The binder covers a mixed patch of its target, an SRPBCC domain-containing protein from Hamadaea. Much of this surface is helical, with acidic side chains along one stretch and aromatic ones farther on, and a strand and some loops complete the site. Our starting design is a 66-residue minibinder that brings three strands up against it.

Target sequence: MDYLHAAVELPGVTPAEALRTFTDATAVSGWWRGQLTFEPHPGGRYQVDFSQLGSALTGRVVDYDPALRLVFTWQWDGTGPTYQVAVTPEEVEDGSRLRITHGPYSDSAEDLEERKSHEDGWAFFLPRLAAQAASVTGDEPA

Starting design: MRRRRRRRLRFIQLEVRSRELLERLRKLLNTLGAKFLVEPDSDDSYTVLVYVDRDDVEEVRELVRQ

The two are predicted to dock like this:
Amino acid sequence: MDYLHAAVELPGVTPAEALRTFTDATAVSGWWRGQLTFEPHPGGRYQVDFSQLGSALTGRVVDYDPALRLVFTWQWDGTGPTYQVAVTPEEVEDGSRLRITHGPYSDSAEDLEERKSHEDGWAFFLPRLAAQAASVTGDEPA
Amino acid sequence: MRRRRRRRLRFIQLEVRSRELLERLRKLLNTLGAKFLVEPDSDDSYTVLVYVDRDDVEEVRELVRQ
Repeated sequence: MDYLHAAVELPGVTPAEALRTFTDATAVSGWWRGQLTFEPHPGGRYQVDFSQLGSALTGRVVDYDPALRLVFTWQWDGTGPTYQVAVTPEEVEDGSRLRITHGPYSDSAEDLEERKSHEDGWAFFLPRLAAQAASVTGDEPA
Repeated sequence: MRRRRRRRLRFIQLEVRSRELLERLRKLLNTLGAKFLVEPDSDDSYTVLVYVDRDDVEEVRELVRQ
């Protein structure tokens, strides 16, 4: 059993702001191009409808602390295998790093293909998340 | 009759290095009924996320390798 790992650097963004990219519906609609349903407690819904793709991520919140982490379950279109995704912000010198773990994956051919598919999805969208966060962190006059 | 299986679709990320190749890819994907998202990188370079049946993945990759 193995996990995929992904990360994105967010200059000028606090850990809590970084985590909100996964919990704020406006943010998700931008970088992920999806419609978020998020109930912020264990057992609540974590769902993203990707209308451009005709698909949905369905899941449940496993753990949530708005300053520390979000953990949710992951199942495409309500079918197939269920995975767990953990999103953890960490403070770095000039901003934050948002870490993602996704899995676990078995050695089966199907899980190896699912892992590659999920890796490609993260590789496409996380740069968009970073770009969106950068455009929001511009100075606002006090 | 084509049957869409519930868990056969895969994301693949591709780097496409010309507008001409992008248009050939778009035509193939439309024929396959596949969805896709395009991000221009710069100077006629594109990052494309394709959502396609696993049986069609190699055909799509072969087109882009040219």

The structures and outcomes here all come from a model's predictions, with no assay behind them. Each trial edits the binder and is compared with the current lead, the best design so far.

We begin with Glu39 to Leu, which seems to hurt predicted binding badly. From the binder's second strand, Glu39 forms salt bridges with the target's Arg33 and Arg128 and rests against Phe124. Leucine cannot pair with those charges, which may be why the model no longer places the binder reliably. We keep the starting design.

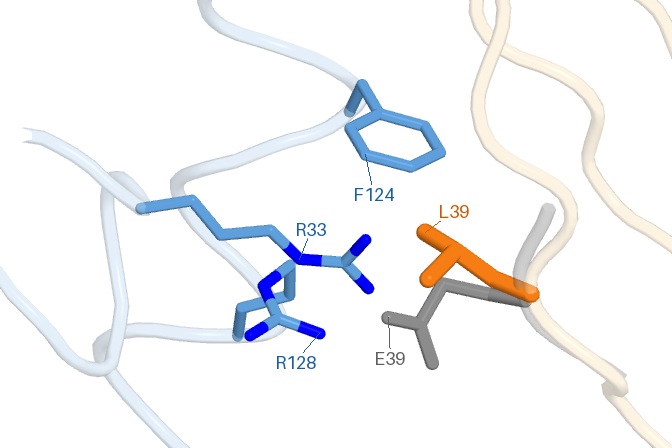
Glu39 to Leu, overlaid on the earlier pose, with the old side chain gray, the new one orange, and the target's Arg33, Phe124 and Arg128 blue. Only one of the repeated predictions is pictured each time, with dashes for its possible hydrogen bonds; only those that persist from model to model count as bonds in the text.

Under Arg10 to Asp with Phe11 to Tyr, the modelled interface becomes much weaker. Both sit on the first strand, where Arg10 pairs with the target's Glu113 and Glu114, and Phe11 lies against its Leu53, Trp76 and Ser117. No convincing complex emerges. An aspartate facing glutamates could be repelled, though we cannot separate that from the tyrosine's effect.

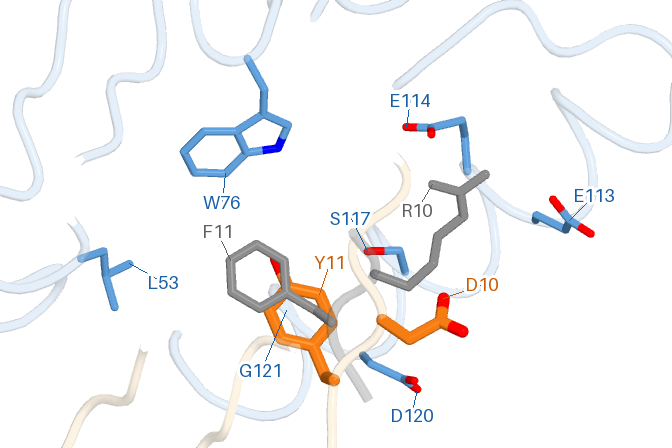
Arg10 to Asp and Phe11 to Tyr, with target residues including Trp76, Glu113 and Glu114.

With Arg10 to Met and Tyr51 to Phe, predicted binding is better. Met10 gives up the salt bridges but lies along the target's Glu113, Glu114 and Ser117. On the third strand, Phe51 trades a hydrogen bond to the target's Ser55 for packing against Leu53, Ser55 and Trp76. Added nonpolar contact may explain the gain, and both edits enter the current lead.

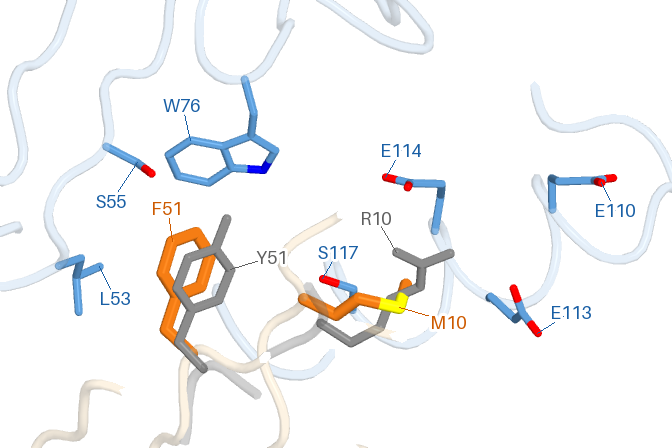
Arg10 to Met and Tyr51 to Phe, with target residues including Leu53, Trp76 and Glu113.

Per the model, Arg8 to Lys with Val48 to Arg probably impairs recognition of the target severely. Arg8, in a loop, hydrogen-bonds to the backbone of the target's Glu110 and pairs with Glu114, while Val48, on the third strand, only grazes Phe124. The variant has no dependable placement, so contacts cannot tell us which edit is responsible.

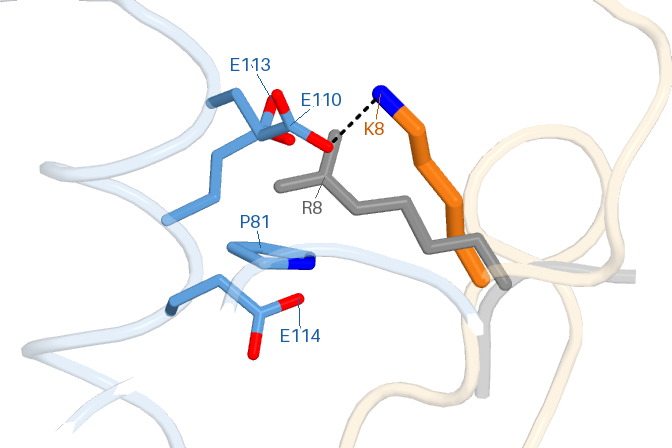
Arg8 to Lys beside the target's Glu110, Glu113 and Glu114.

Think of Leu37 to Val with Leu49 to Tyr as a large downgrade to predicted binding. These leucines, on the second and third strands, both touch the target's Phe124 and Phe125, and Leu37 also reaches Arg33. Their replacements keep only Phe124, and the binder's Phe11 slips off Leu53, Trp76 and Ser117. One side chain shrinks as the other grows, plausibly spoiling a close hydrophobic fit.

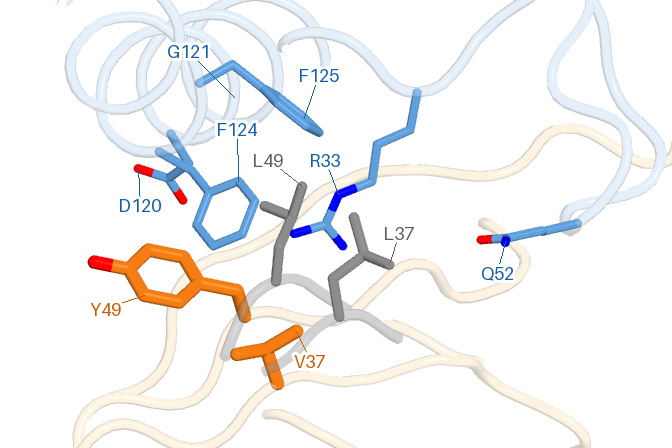
Leu37 to Val and Leu49 to Tyr, with target residues including Arg33, Phe124 and Phe125.

Arg8 to Ser with Ile12 to Tyr seems to do computed binding serious harm. Ser8 hydrogen-bonds to the target's Glu114 but loses the salt bridge and the hold on Glu110. Position 12, on the first strand, merely brushes the target's Asp120 either way. Serine may be too short and uncharged for this acidic patch, although the tyrosine could contribute.

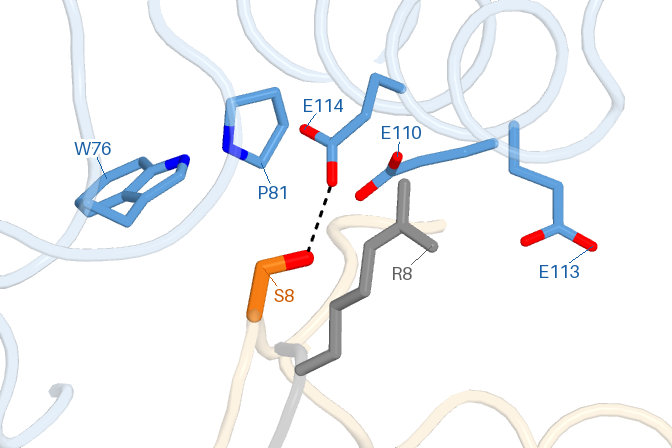
Arg8 to Ser near the target's Glu110, Glu113 and Glu114.

Under Arg8 to Lys with Phe11 to Tyr, the predicted interface becomes far weaker. Lys8 forms salt bridges with the target's Glu110 and Glu114 but lacks arginine's backbone hydrogen bond. Tyr11 keeps most of its predecessor's partners and adds the target's Phe125, while the binder's Phe51 leaves Trp76. These modest changes do not readily explain so large a drop.

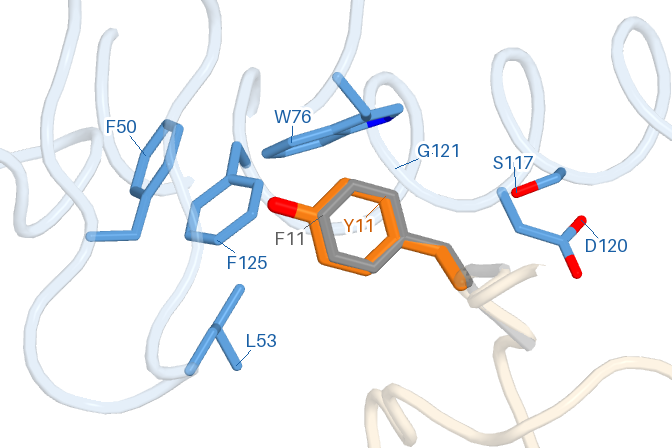
Phe11 to Tyr, with target residues including Leu53, Trp76, Ser117 and Phe125.

With Leu49 to Val and Phe51 to His, modelled binding is much worse. The shorter Val49 no longer reaches the target's Phe125. His51 gains a hydrogen bond to the target's Ser55 but loses Leu53, and the binder's Leu37 comes off Phe124. Thinner hydrophobic packing is a likely cause.

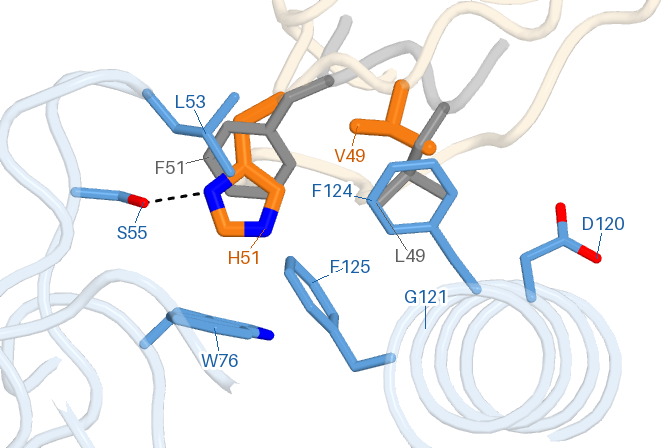
Leu49 to Val and Phe51 to His, with target residues including Leu53, Ser55 and Phe125.

Per the model, Phe36 to Tyr probably leaves recognition intact. Neither ring makes lasting contact with the target from this second-strand position, so the added hydroxyl presumably has little to change. The current lead stays.

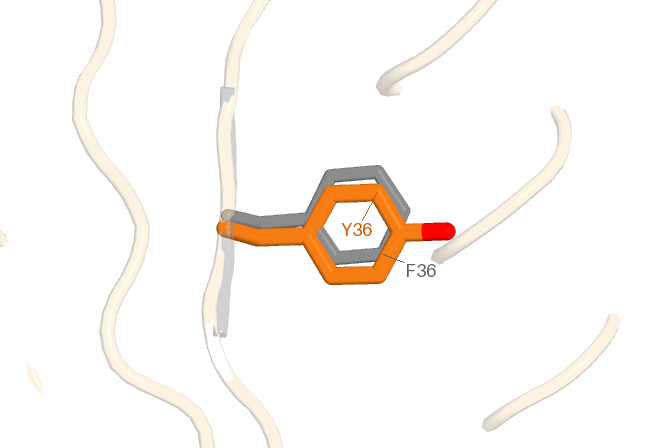
Phe36 to Tyr, with no target residue close enough to draw.

Think of Phe11 to Leu with Glu39 to Tyr as a major downgrade to expected binding. Leu11 keeps the target's Trp76 and a backbone hydrogen bond to Ser117, but loses Leu53 and Gly121. Tyr39 lies against the target's Arg33, Phe124 and Phe125 without the glutamate's salt bridges. The binder shifts, and its Gln13 loses a backbone hydrogen bond to Asp120. As with leucine at 39, the missing charge is a reasonable suspect.

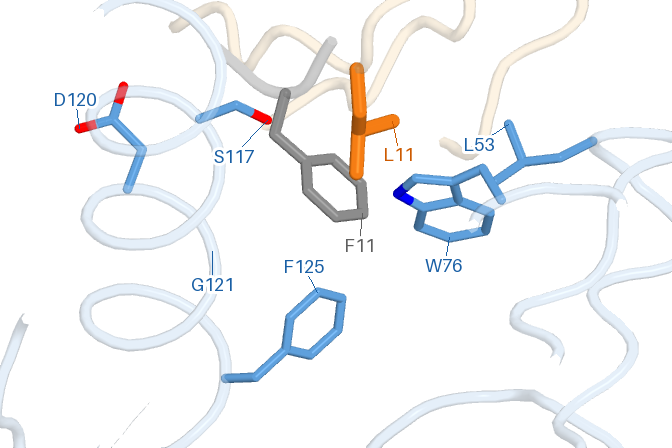
Phe11 to Leu, with target residues including Leu53, Trp76 and Ser117.

Phe11 to Asn, on its own, seems to hurt predicted binding. Asn11 hydrogen-bonds to the target's Ser117 but gives up Leu53 and Trp76, and the binder's Phe51 also comes away from Ser55 and Trp76. In this design, the ring at 11 may help seat the ring at 51, so we keep the phenylalanine.

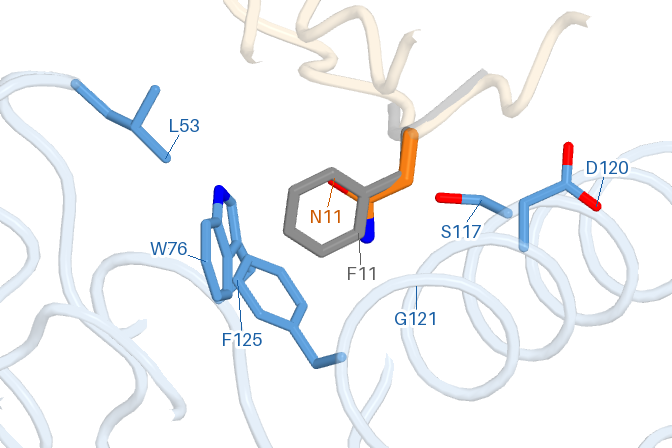
Phe11 to Asn among the target's Leu53, Trp76, Ser117 and Gly121.

Under Gln13 to Lys with Phe51 to Arg, the modelled interface becomes stronger. On the first strand, Lys13 keeps the backbone hydrogen bond to the target's Asp120, loses one to Phe124, and packs against both and Ala123. Arg51 leaves the target's Leu53 but stays on Trp76, hydrogen-bonds to Ser55 and forms a salt bridge with Asp77. Arginine's long stem and charged tip seem suited to that mixed surface, though the edits share the credit. Both join the current lead.

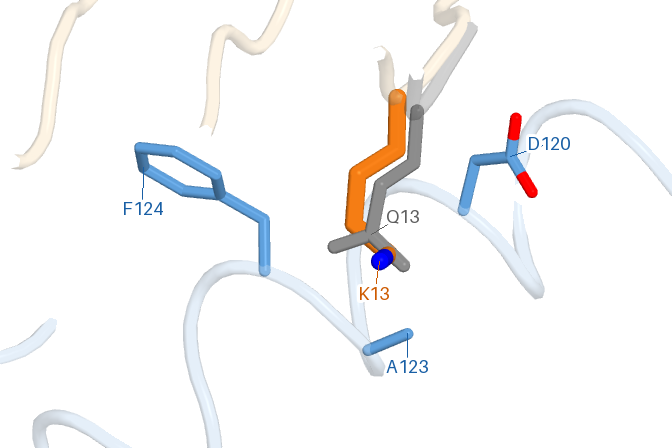
Gln13 to Lys beside the target's Asp120, Ala123 and Phe124.

With Phe36 to Tyr and Leu49 to Lys, predicted binding is far worse. Phe36 only skims the target's Gln52 and Leu53, whereas Leu49 presses against Phe124 and Phe125. The model finds no secure placement for the variant. Since Tyr36 is tolerated in the earlier lead, the likelier cause is a charge forced into hydrophobic packing.

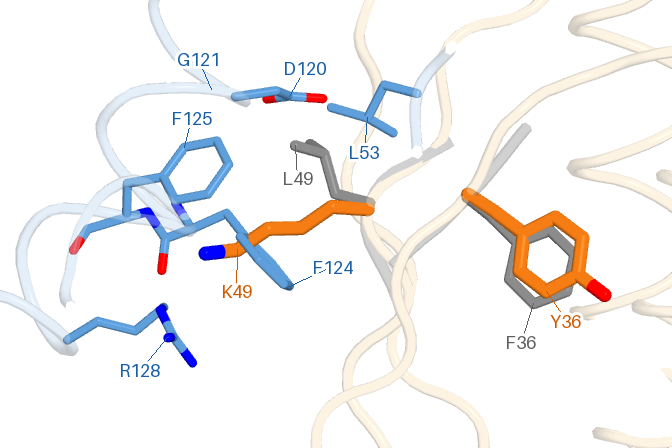
Phe36 to Tyr and Leu49 to Lys, overlaid on the earlier pose, with target residues including Phe124 and Phe125.

Per the model, Arg6 to Lys probably leaves recognition unchanged. Arg6, in the first helix, pairs with the target's Glu110, while Lys6 has no steady partner. That salt bridge appears dispensable, but the edit brings no advantage and is left behind.

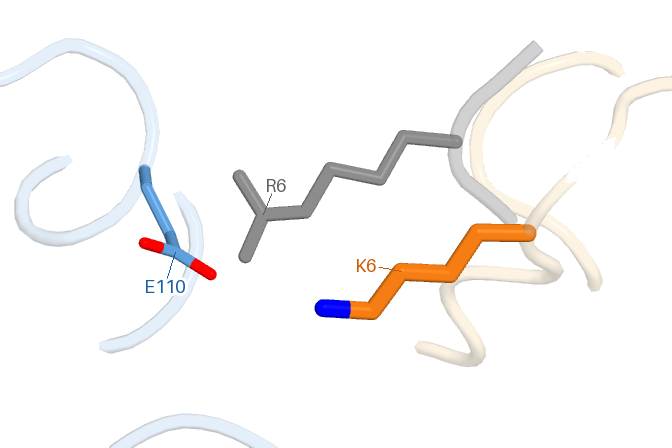
Arg6 to Lys near the target's Glu110.

Think of Leu49 to Met as a downgrade to computed binding. Methionine keeps the target's Phe124 but exchanges Phe125 for Asp120, and the binder's Arg51 moves off Trp76 toward Leu53 and Gly54. This single edit suggests that being hydrophobic is not enough here, and that leucine's branched shape matters.

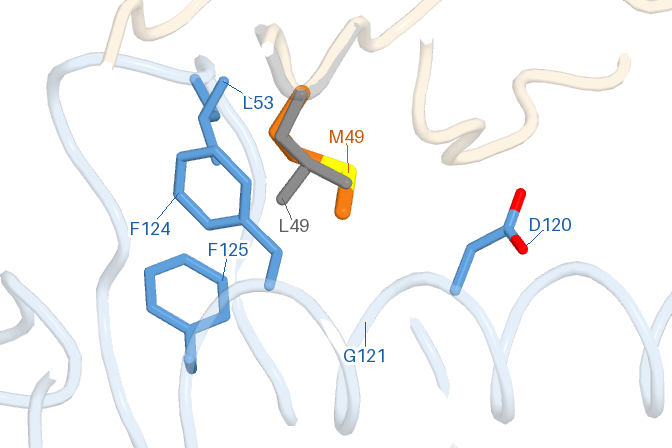
Leu49 to Met, with target residues including Asp120, Phe124 and Phe125.

Phe11 to Glu with Leu37 to Ile seems not to matter for predicted binding. Ile37 keeps all of leucine's partners on the target: Arg33, Gln52, Leu53, Phe124 and Phe125. Glu11 loses Leu53 but retains Trp76 and the backbone hydrogen bond to Ser117. Meanwhile the binder's Arg51 picks up Leu53, and its Arg61 pairs with Asp120, perhaps compensating. Neither edit is kept.

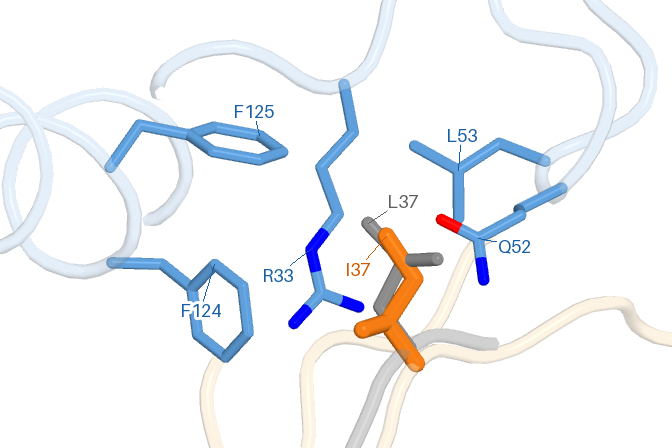
Leu37 to Ile among the target's Arg33, Gln52, Leu53, Phe124 and Phe125.

Under Phe11 to Asn, now made in a lead carrying Lys13 and Arg51, the predicted interface becomes stronger. Asn11 holds just the backbone hydrogen bond to the target's Ser117, while the binder's Arg51 adds Leu53 and stays on Trp76. Earlier, this same edit loosens Phe51. Arginine, tethered to the target's Asp77, may need no supporting ring and may benefit from the room. Asn11 enters the current lead.

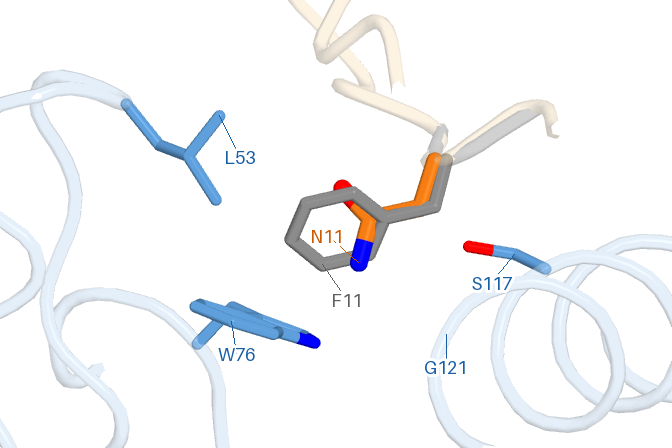
Phe11 to Asn, with the target's Leu53, Trp76, Ser117 and Gly121.

With Met10 to Arg and Thr47 to Ser, modelled binding is essentially unaffected. Arg10 restores salt bridges to the target's Glu113 and Glu114, but the binder's Arg8 and Arg54 lose contacts with Glu113. On the third strand, Ser47 lacks threonine's methyl group and hardly reaches the target's Phe124. Gains and losses may cancel, and the current lead stays.

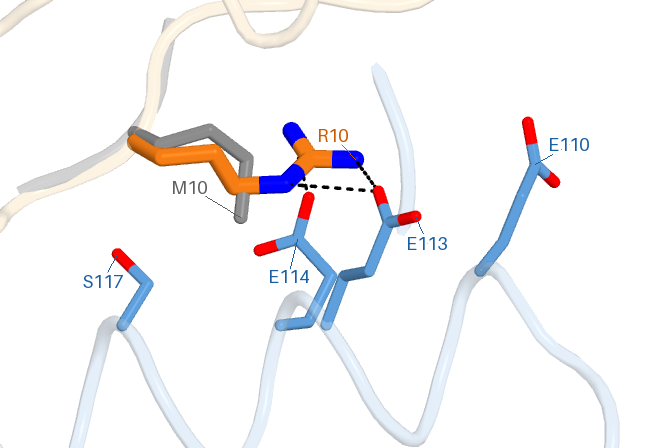
Met10 to Arg beside the target's Glu110, Glu113, Glu114 and Ser117.

The best design overall therefore carries Arg10 to Met, Phe11 to Asn, Gln13 to Lys and Tyr51 to Arg. Its predicted binding is far better than the starting design's, and the model is confident in its interface.

Final design: MRRRRRRRLMNIKLEVRSRELLERLRKLLNTLGAKFLVEPDSDDSYTVLVRVDRDDVEEVRELVRQ

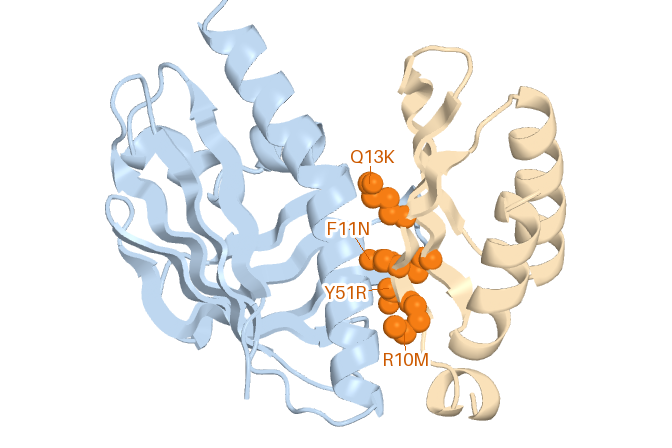
The final complex, with the target pale blue, the binder pale orange, and side chains that differ from the start as orange spheres.

So what does this target want? The predictions favor a close hydrophobic fit against its Phe124 and Phe125, supplied by leucine at binder position 49 and leucine, or perhaps isoleucine, at 37. Beside these, they favor glutamate at 39, facing the target's Arg128. At 51 they favor arginine, which spans the target's Leu53, Ser55, Trp76 and Asp77.

Along the binder's first strand, the favored design makes backbone hydrogen bonds from positions 11 and 13 to the target's Ser117 and Asp120. Lysine suits 13, and the preference at 11 depends on context: phenylalanine alongside Gln13 and Phe51, asparagine alongside Lys13 and Arg51. Facing the target's glutamates, the predictions favor arginine at 8 and a long side chain, methionine or arginine, at 10.

They argue most directly against losing the charge at 39 or reshaping Leu49. They also caution against aspartate at 10, tyrosine at 11 and replacing Arg8, though those edits appear only in pairs.